Shaping a nanobody against a DUF1871 domain-containing protein from Spirosoma

The binder covers a surface of this Spirosoma protein built mostly from loops and bordered by helices. One loop exposes isoleucines and an alanine beside an asparagine, with acidic residues on either side. Computed interface scores, not laboratory measurements, underlie all the outcomes below, and the structures are predictions too.

Target sequence: MIRLGELRNQIYESIDTLLWEEWDPIAINNIAPRDEYQSYTPQLYSLAINGAAIDEVADALLRIEQEKMGLDGDSQHCRAVAEKIVAVTKKLALG

Starting nanobody (VHH), numbered sequentially rather than by an antibody scheme: QVQLQESGGGLVQAGGSLRLSCAASGSISNFGAFGWYRQAPGKEREFVAAIARQGYAIYADSVKGRFTISRDNAKNTVYLQMNSLKPEDTAVYYCAVSTEPRGGDGYWGQGTQVTVSS

Predicted complex (target, then binder):
């Protein structure tokens, strides 16, 4: 049985890993420091733990791409990553 | 295959400037992000800067405000303008590139020496 603190740590770390391995909107995850996207993890974690819908999480990712990084934004990719964020949060919260 | 050719290294007095270049070539024409790393003798390789295809740049704290990364997508070339150089910037500087599509392979150059005298 996972303690509540360990559960929240696992969700946080899973989101952090998804941002690095799956999101990576500027294609730097094999040439830049591992912590490059970690400043965004708290925002996505907060959305996920508070039960945000996939569209809300996807919109948050898309806004970071457009407003923080100056990209056009890849809404399909953001939605795919958001689905994984929501899914892992639900899986860990239920298990 | 990707080939990286670095140039522009050398000896410079403290407070001076250097501009590094790195041209990428090979069978892949859609290069993603470019980066620069450096390694001083006896130390681990250290991240310096990276620039995304669309121009978004990231820097190590130790070089912010002094170094500028840029790229010329038509030439598949990345540049590192190094101003206000300090002796602690002395290192071998390595070019890196990530290929497209997203999550592609990373490639590294052989390095160019930068020496900053006091």
């Amino acid at each position: 049985m996972i303690r509540l603190g360990e559960l929240r740590n696992q969700i946080y770390e899973s989101i952090d890993t998804l941002l690095w391995e799956e999101w990576d909107p500027i294609a730097i995850n094999n040439i830049a420091p591992r912590d490059e996207y970690q400043s965004y993890t708290p925002q996505l974690y907060s959305l996920a733990i508070n039960g945000a819908a996939i569209d809300e999480v996807a919109d948050a990712l898309l806004r970071i791409e457009q407003e923080k990084m100056g990209l056009d934004g890849d809404s399909q990719h953001c939605r795919a990553v958001a689905e994984k964020i929501v899914a892992v949060t639900k899986k860990l919260a239920l298990g | 295959q990707v080939q990286l050719q670095e140039s522009g290294g050398g000896l410079v007095q403290a407070g001076g400037s250097l501009r590094l270049s790195c041209a990428a070539s090979g069978s892949i024409s859609n290069f993603g992000a470019f980066g620069w790393y450096r390694q001083a003798p006896g130390k681990e390789r250290e991240f310096v800067a990276a620039i995304a295809r669309q121009g978004y740049a990231i820097y190590a704290d130790s070089v912010k405000g002094r170094f500028t990364i840029s790229r010329d997508n038509a030439k598949n070339t990345v540049y590192l303008q190094m101003n206000s150089l300090k002796p602690e910037d002395t290192a071998v500087y390595y070019c890196a590139v990530s290929t497209e599509p997203r999550g592609g392979d990373g490639y590294w150059g052989q390095g160019t020496q930068v020496t900053v005298s006091s």

Initially, the binder's framework Tyr37 hydrogen bonds to the backbone of target Ile31, and its Phe47 rests on target Ala32 and Pro33. CDR2 covers target Ile26, while CDR3 reaches target Asn30. Each round makes substitutions in the binder and is compared with the reference, the best design so far.

Round 1 is Phe34Trp + Arg102Tyr. Phe34 in CDR1 grazes target Ile31, and Arg102 in CDR3 forms a salt bridge with target Asp74 and a hydrogen bond with His77. Predicted binding is reduced. Tyr102 hydrogen bonds to both partners but lacks the charge, while Trp34 adds bulk without gaining contact. Either could be responsible.

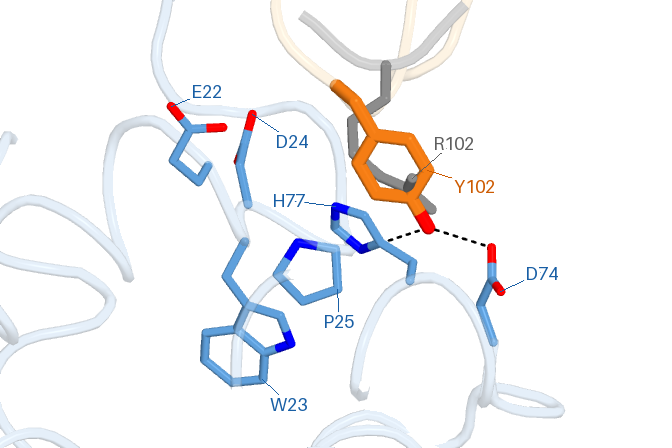
Arg102Tyr near target Asp74 and His77, with the old side chain gray, the new one orange and target residues blue. Dashes in these pictures mark polar contacts in a single prediction; only those that persist from model to model count as bonds in the text.

Round 2, Phe34Met + Ile58Arg, pairs the same marginal position with a CDR2 residue lying against target Glu36. The variant is predicted to bind worse. Met34 stays marginal, while Arg58 forms salt bridges with target Asp35 and Glu36. Exposed charge pairs compete with water and may not repay the loss of the isoleucine or phenylalanine.

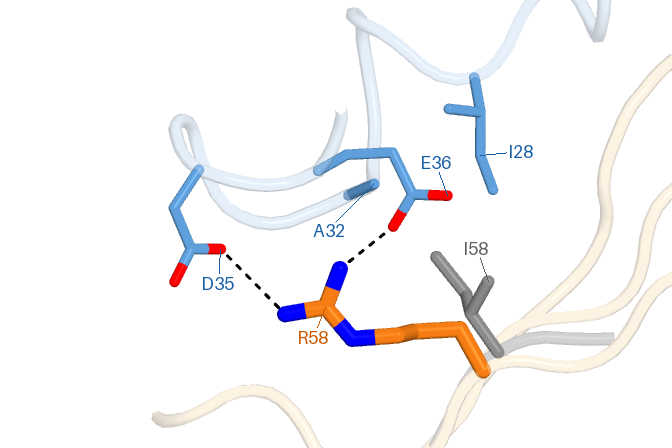
Ile58Arg near target Asp35 and Glu36.

Round 3 tests Ala33Met + Arg102Lys. Ala33 in CDR1 lightly touches target Ile26, Ala27, Ile28 and Ile31, and Arg102 pairs with target Asp74. Predicted binding is greatly reduced, and no reliable complex emerges. Lysine preserves the charge, so crowding of the target loop by methionine is the more plausible explanation.

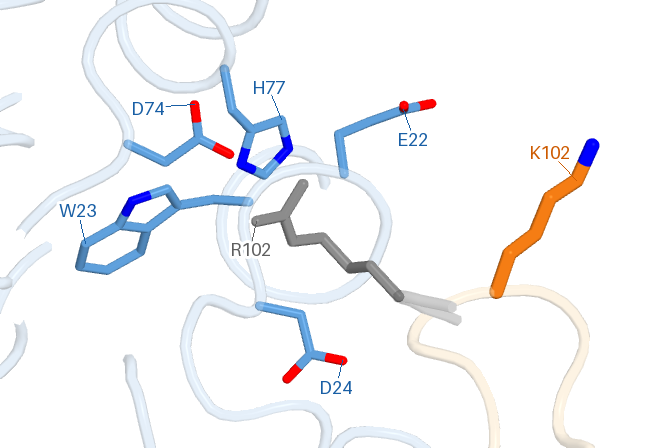
Arg102Lys, overlaid on the reference pose, near target Asp24, Asp74 and His77.

Round 4 makes Tyr56Ile + Ser98Ala. Tyr56 in CDR2 covers target Ile26 and Met69, while Ser98 in CDR3 hydrogen bonds to target Asn30 and the Ala27 backbone and touches Ile31. Predicted binding is essentially unchanged. Ile56 retains only target Ile26, and Ala98 only Ile31. The lost contacts may be dispensable, or offset by new ones such as binder Ala33 against target Ile28.

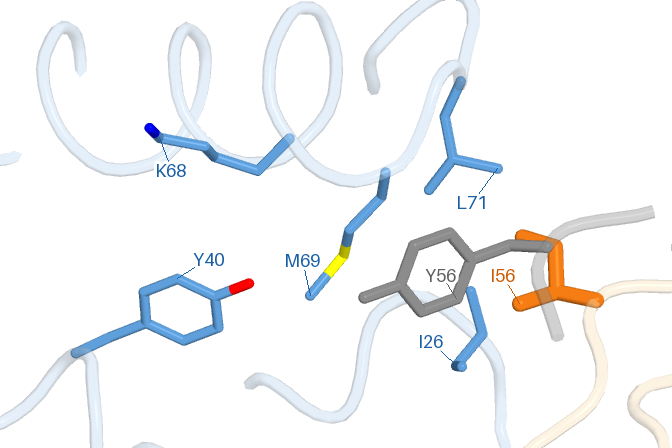
Tyr56Ile near target Ile26 and Met69.

In round 5, Ala96Val + Arg102Gln alters a CDR3 contact with target Ile31 and the partner of target Asp74 and His77. The variant is predicted to bind about as well as the reference. Val96 keeps its contact, and Gln102 hydrogen bonds to target Asp24 instead, suggesting that the original salt bridge is replaceable.

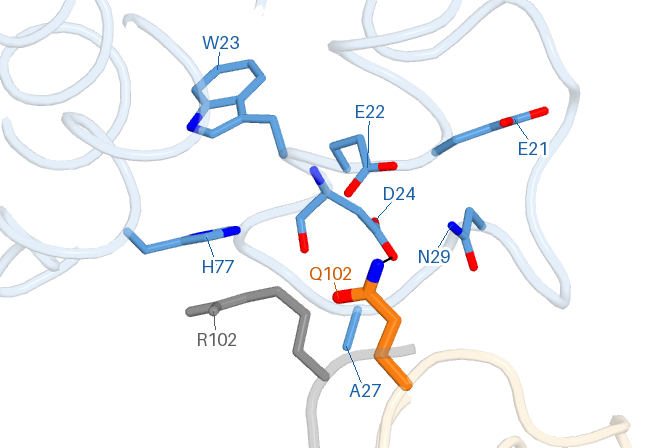
Arg102Gln near target Asp24 and His77.

Round 6 makes Arg102Gly alone, removing the side chain that reaches target Asp74 and His77. Predicted binding holds steady. The glycine backbone hydrogen bonds to target Asp24. The arginine's original contacts therefore seem to contribute little, which shifts suspicion for rounds 1 and 3 toward their CDR1 substitutions.

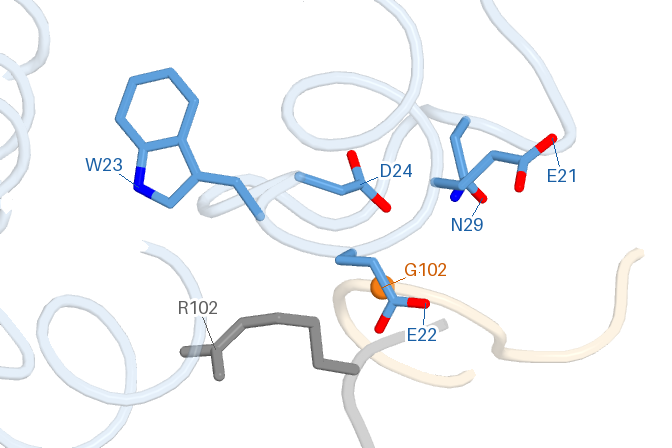
Arg102Gly, with the old binder overlaid on the new pose, near target Trp23 and Asp24.

Round 7 combines Phe34Tyr + Gly106Asp, at residues that skim target Ile31 and Asn30, respectively. The pair is computed to be unfavorable. Asp106 in CDR3 meets target Asn30, but binder Ala96 loses target Ile31 and Arg102 loses its salt bridge. Tyr34 remains marginal. Every replacement of Phe34 has accompanied a decline, so it may support the binder's own structure, though it is never changed alone.

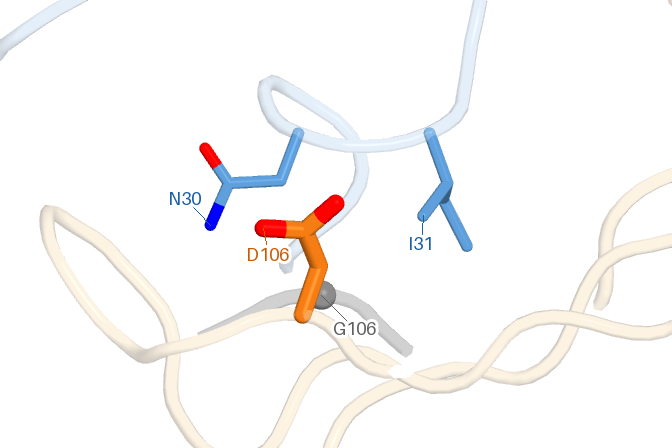
Gly106Asp near target Asn30 and Ile31.

Round 8, Asp105Glu, lengthens a CDR3 residue that only brushes target Asn30. Predicted binding is about the same. Glu105 is equally peripheral, as fits a conservative change at the edge of an interface.

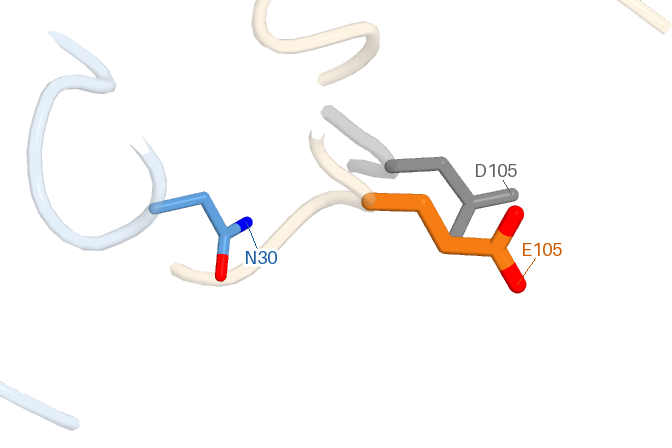
Asp105Glu near target Asn30.

Round 9 introduces Gly104Trp in CDR3, where the glycine backbone hydrogen bonds to target Asn30. The variant is predicted to bind more weakly and has no dependable pose. A large ring may obstruct this close approach, or the loop may need a backbone shape that favors glycine.

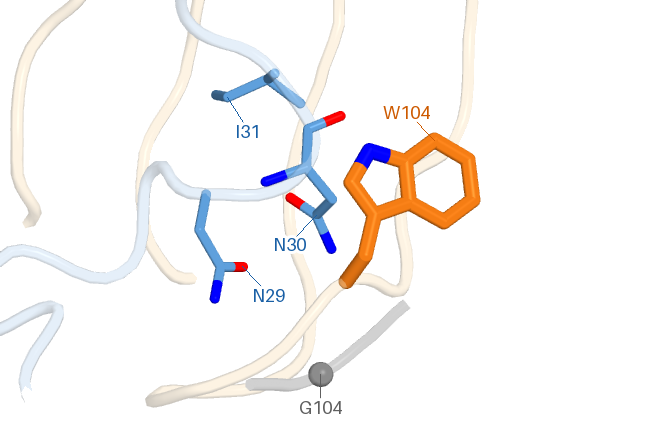
Gly104Trp, overlaid on the reference pose, near target Asn29, Asn30 and Ile31.

Round 10 is Gln54Glu + Asp105Glu. Gln54 in CDR2 leans on target Leu71, and Asp105 lies at the fringe of target Asn30. Predicted binding is effectively unchanged. Both glutamates keep those relationships. Binder Arg102 trades its salt bridge for contact with target Glu22, at no evident cost.

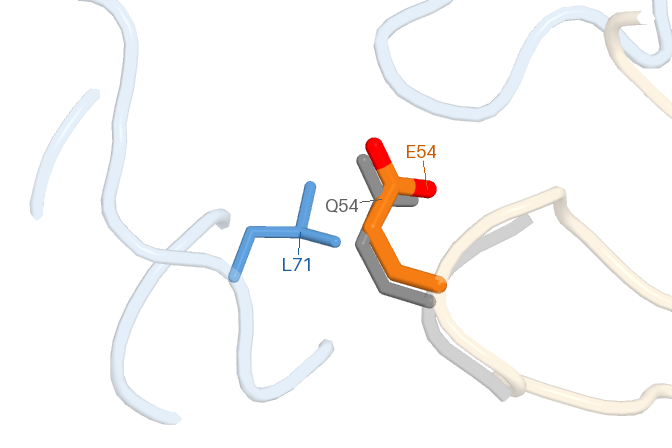
Gln54Glu near target Leu71.

Round 11 applies Pro101Arg + Gly106Val within CDR3. Pro101 has no persistent target contact, and Gly106 only skims target Asn30. The pair is predicted to boost binding and becomes the reference. Val106 presses against target Asn30 and Ile31, while Arg101 finds no steady partner. Binder Arg102 now hydrogen bonds to the target Asp24 backbone, though Tyr37 and Ala96 lose their packing against target Ile31 and Ser98 loses its bond to Ala27. Nonpolar coverage by valine is a plausible benefit, but replacing proline may also reshape the loop.

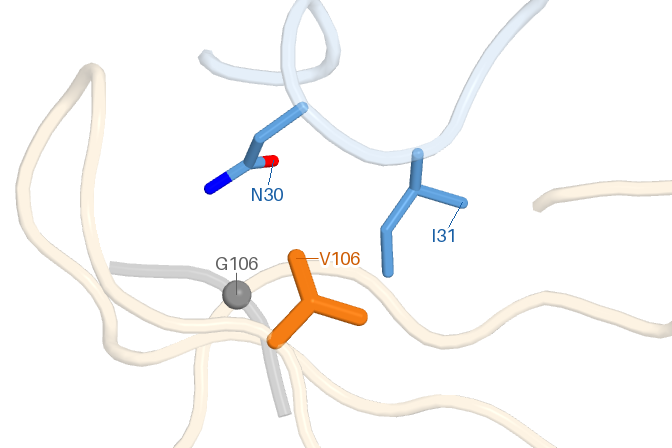
Gly106Val near target Asn30 and Ile31.

Round 12 tries Gly35Leu + Tyr56Leu. Gly35 in CDR1 is just within reach of target Ile31, and Tyr56 covers target Ile26 and Met69. The variant is predicted to bind far worse, with no credible pose. Since isoleucine was tolerated at position 56, the likelier cause is Leu35 intruding on space that target Ile31 needs.

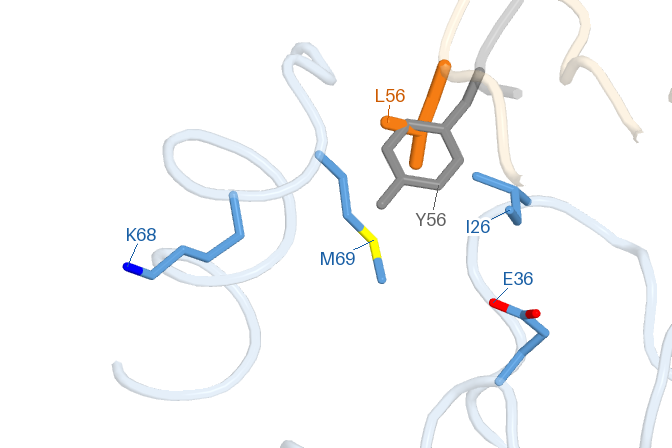
Tyr56Leu near target Ile26 and Met69.

Round 13 makes Ala52Phe, at a CDR2 residue set directly against target Ile26. This is predicted to diminish binding sharply, and the complex cannot be placed with confidence. The single substitution suggests a snug fit with room for a methyl group but not a phenyl ring.

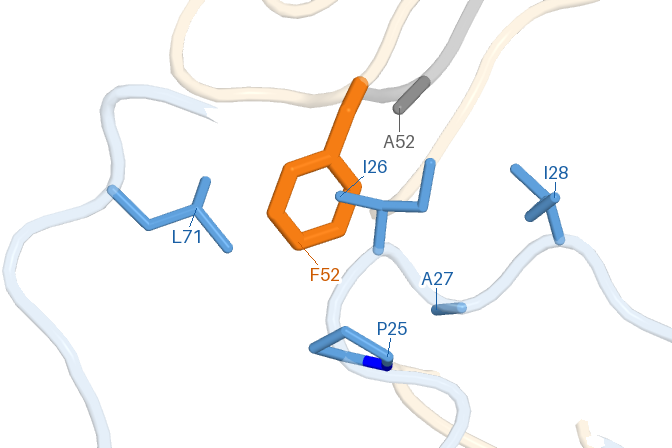
Ala52Phe near target Pro25, Ile26 and Ala27.

Round 14 is Glu100Ala + Val106Gly in CDR3. Glu100 brushes target Ala27, and Val106 covers target Asn30 and Ile31. Predicted binding is reduced. Ala100 remains peripheral, while Gly106 gives up the valine's packing, although binder Ala33 and Tyr37 close in on target Ile31. This supports a role for valine, without excluding an effect at position 100.

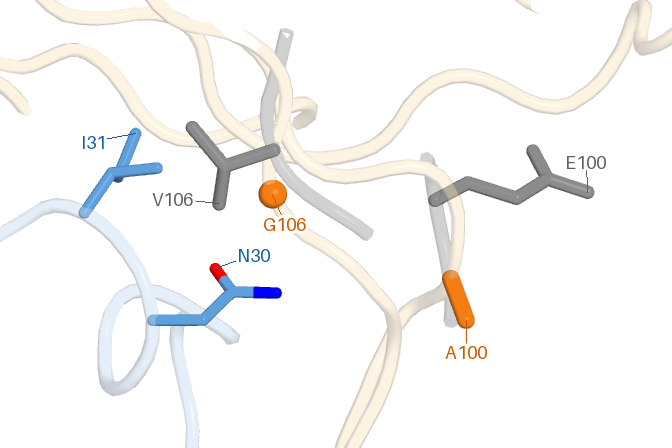
Val106Gly + Glu100Ala, with target Asn30 and Ile31.

Round 15 makes Gly35Trp + Gln54Trp, at residues beside target Ile31 and Leu71, respectively. The pair is computed to be strongly unfavorable and yields no trustworthy pose. Either ring could clash, but the parallel with round 12 points to limited space at position 35.

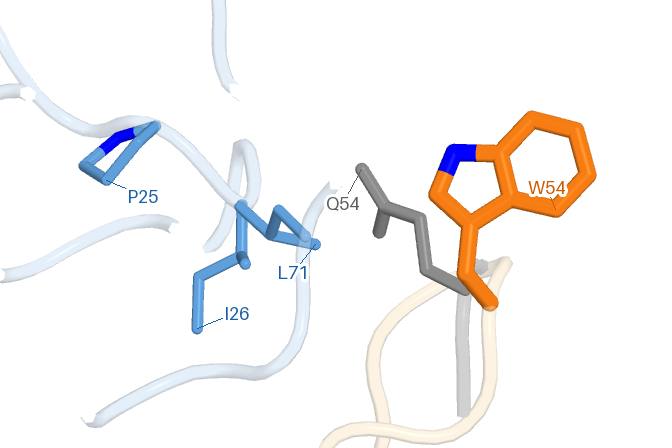
Gln54Trp, overlaid on the reference pose, near target Ile26 and Leu71.

Round 16 tests Ile58Tyr + Arg102Ser. In this reference, Ile58 touches target Ile28 and Glu36, while Arg102 lies along target Asp24 and Ala27 and bonds to the Asp24 backbone. The variant is predicted to bind much more weakly. Tyr58 keeps only target Glu36, and Ser102 has no lasting contact. Isoleucine may fit its site better, or arginine may matter more in its new location than it did in round 6.

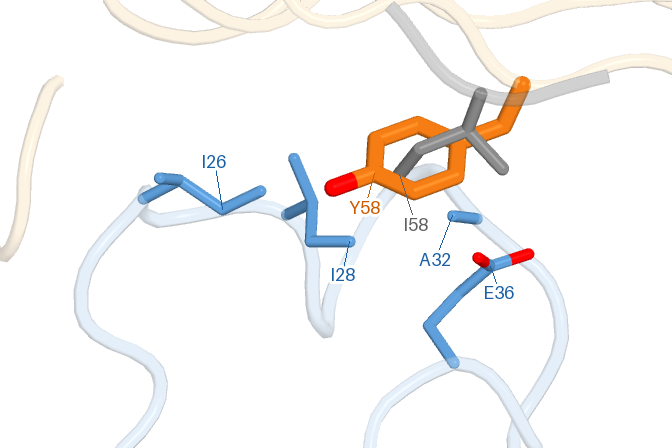
Ile58Tyr near target Ile28 and Glu36.

Round 17, Tyr56His + Asp105Glu, changes the ring over target Ile26 and Met69 and the acid beside target Asn30. Predicted binding is reduced. His56 keeps both neighbors, while Glu105 drifts out of contact. Asp105Glu was neutral earlier, so a poor match between imidazole and this nonpolar patch is possible, but the contacts do not settle it.

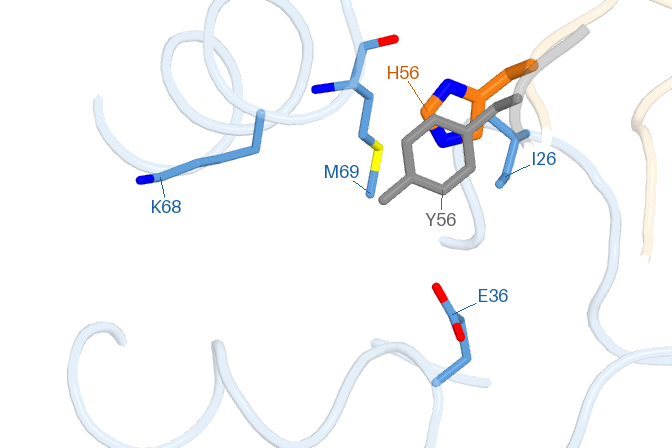
Tyr56His near target Ile26 and Met69.

Round 18 makes Gln54Glu alone, at the residue resting on target Leu71. The variant is predicted to bind more tightly and becomes the reference. Glu54 leaves target Leu71 and only grazes Ile26. Elsewhere, binder Arg102 gains a salt bridge with target Asp24, Ser98 bonds to target Asn30, and Ala33 meets target Ile31. The benefit seems indirect, perhaps a shift in seating. Its absence in round 10 may reflect the different CDR3 there.

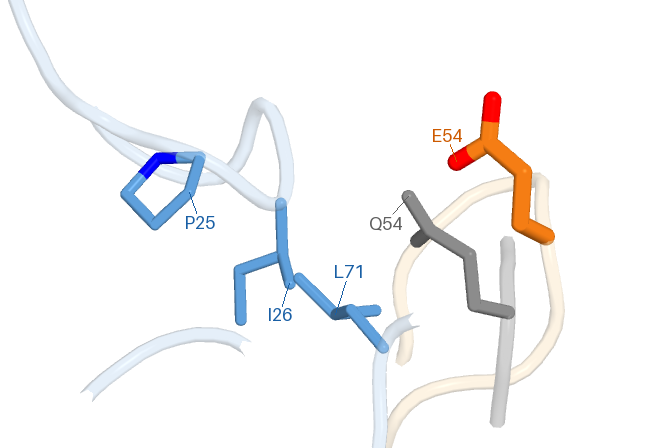
Gln54Glu near target Ile26 and Leu71.

Round 19 combines Tyr56Thr + Ser98Asp. Tyr56 now rests on target Ile26 alone, and Ser98 hydrogen bonds to target Asn30. Predicted binding is improved, and both substitutions are kept. Thr56 preserves the contact with a smaller, branched side chain. Asp98 keeps the hydrogen bond, plausibly accepting it from the asparagine amide, and also fits against target Asn30 and Ile31. Their separate contributions are unknown.

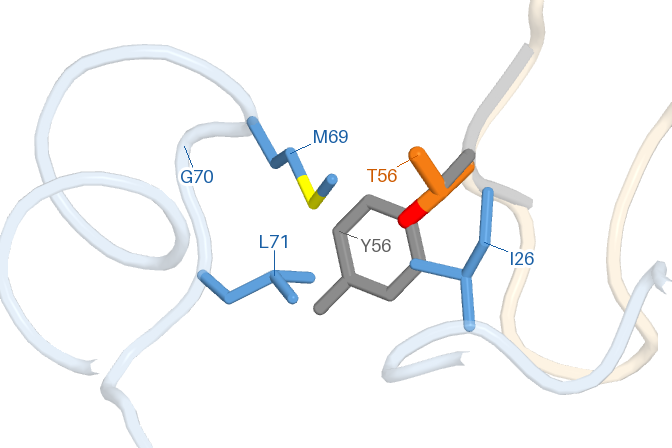
Tyr56Thr near target Ile26 and Met69.

The best design thus carries Gln54Glu + Tyr56Thr + Ser98Asp + Pro101Arg + Gly106Val. It is predicted to bind far better than the starting nanobody, with a confidently modelled interface in which Arg101 now touches target Ala27.

Final sequence: QVQLQESGGGLVQAGGSLRLSCAASGSISNFGAFGWYRQAPGKEREFVAAIAREGTAIYADSVKGRFTISRDNAKNTVYLQMNSLKPEDTAVYYCAVDTERRGGDVYWGQGTQVTVSS

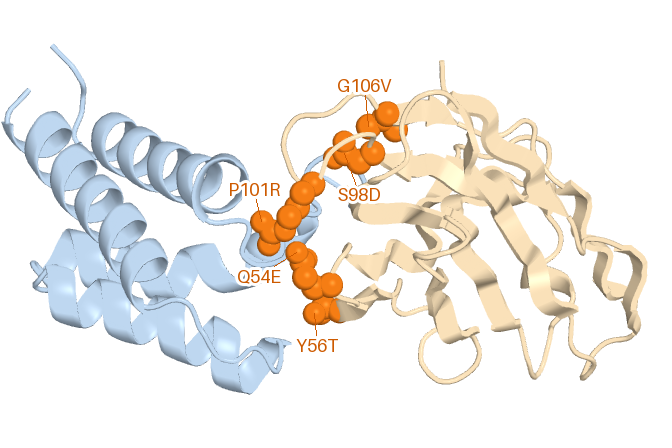
The final complex, with the target pale blue, the binder pale orange and side chains that differ from the start as orange spheres.

The predictions favor a close fit around the target loop from Asp24 to Pro33. Target Ile26, Ile28 and Ile31 suit compact side chains, supplied by binder Ala33, Ala52, Thr56 and Val106. Target Asn30 takes hydrogen bonds from binder Asp98 and the Gly104 backbone, and target Asp24 pairs with binder Arg102. Binder Tyr37 bonds to the target Ile31 backbone, while binder Phe47 and Ile58 cover target Pro33 and Glu36. Glutamate is favored at binder position 54 once CDR3 carries Arg101 and Val106.

The main thing to avoid is bulk against that loop, most clearly at binder positions 52 and 104 and probably at 33 and 35. Binder Phe34 and Ile58 are best retained, although that evidence comes only from paired substitutions. Salt bridges to outlying target acids, such as Asp35 and Asp74, show no clear predicted benefit.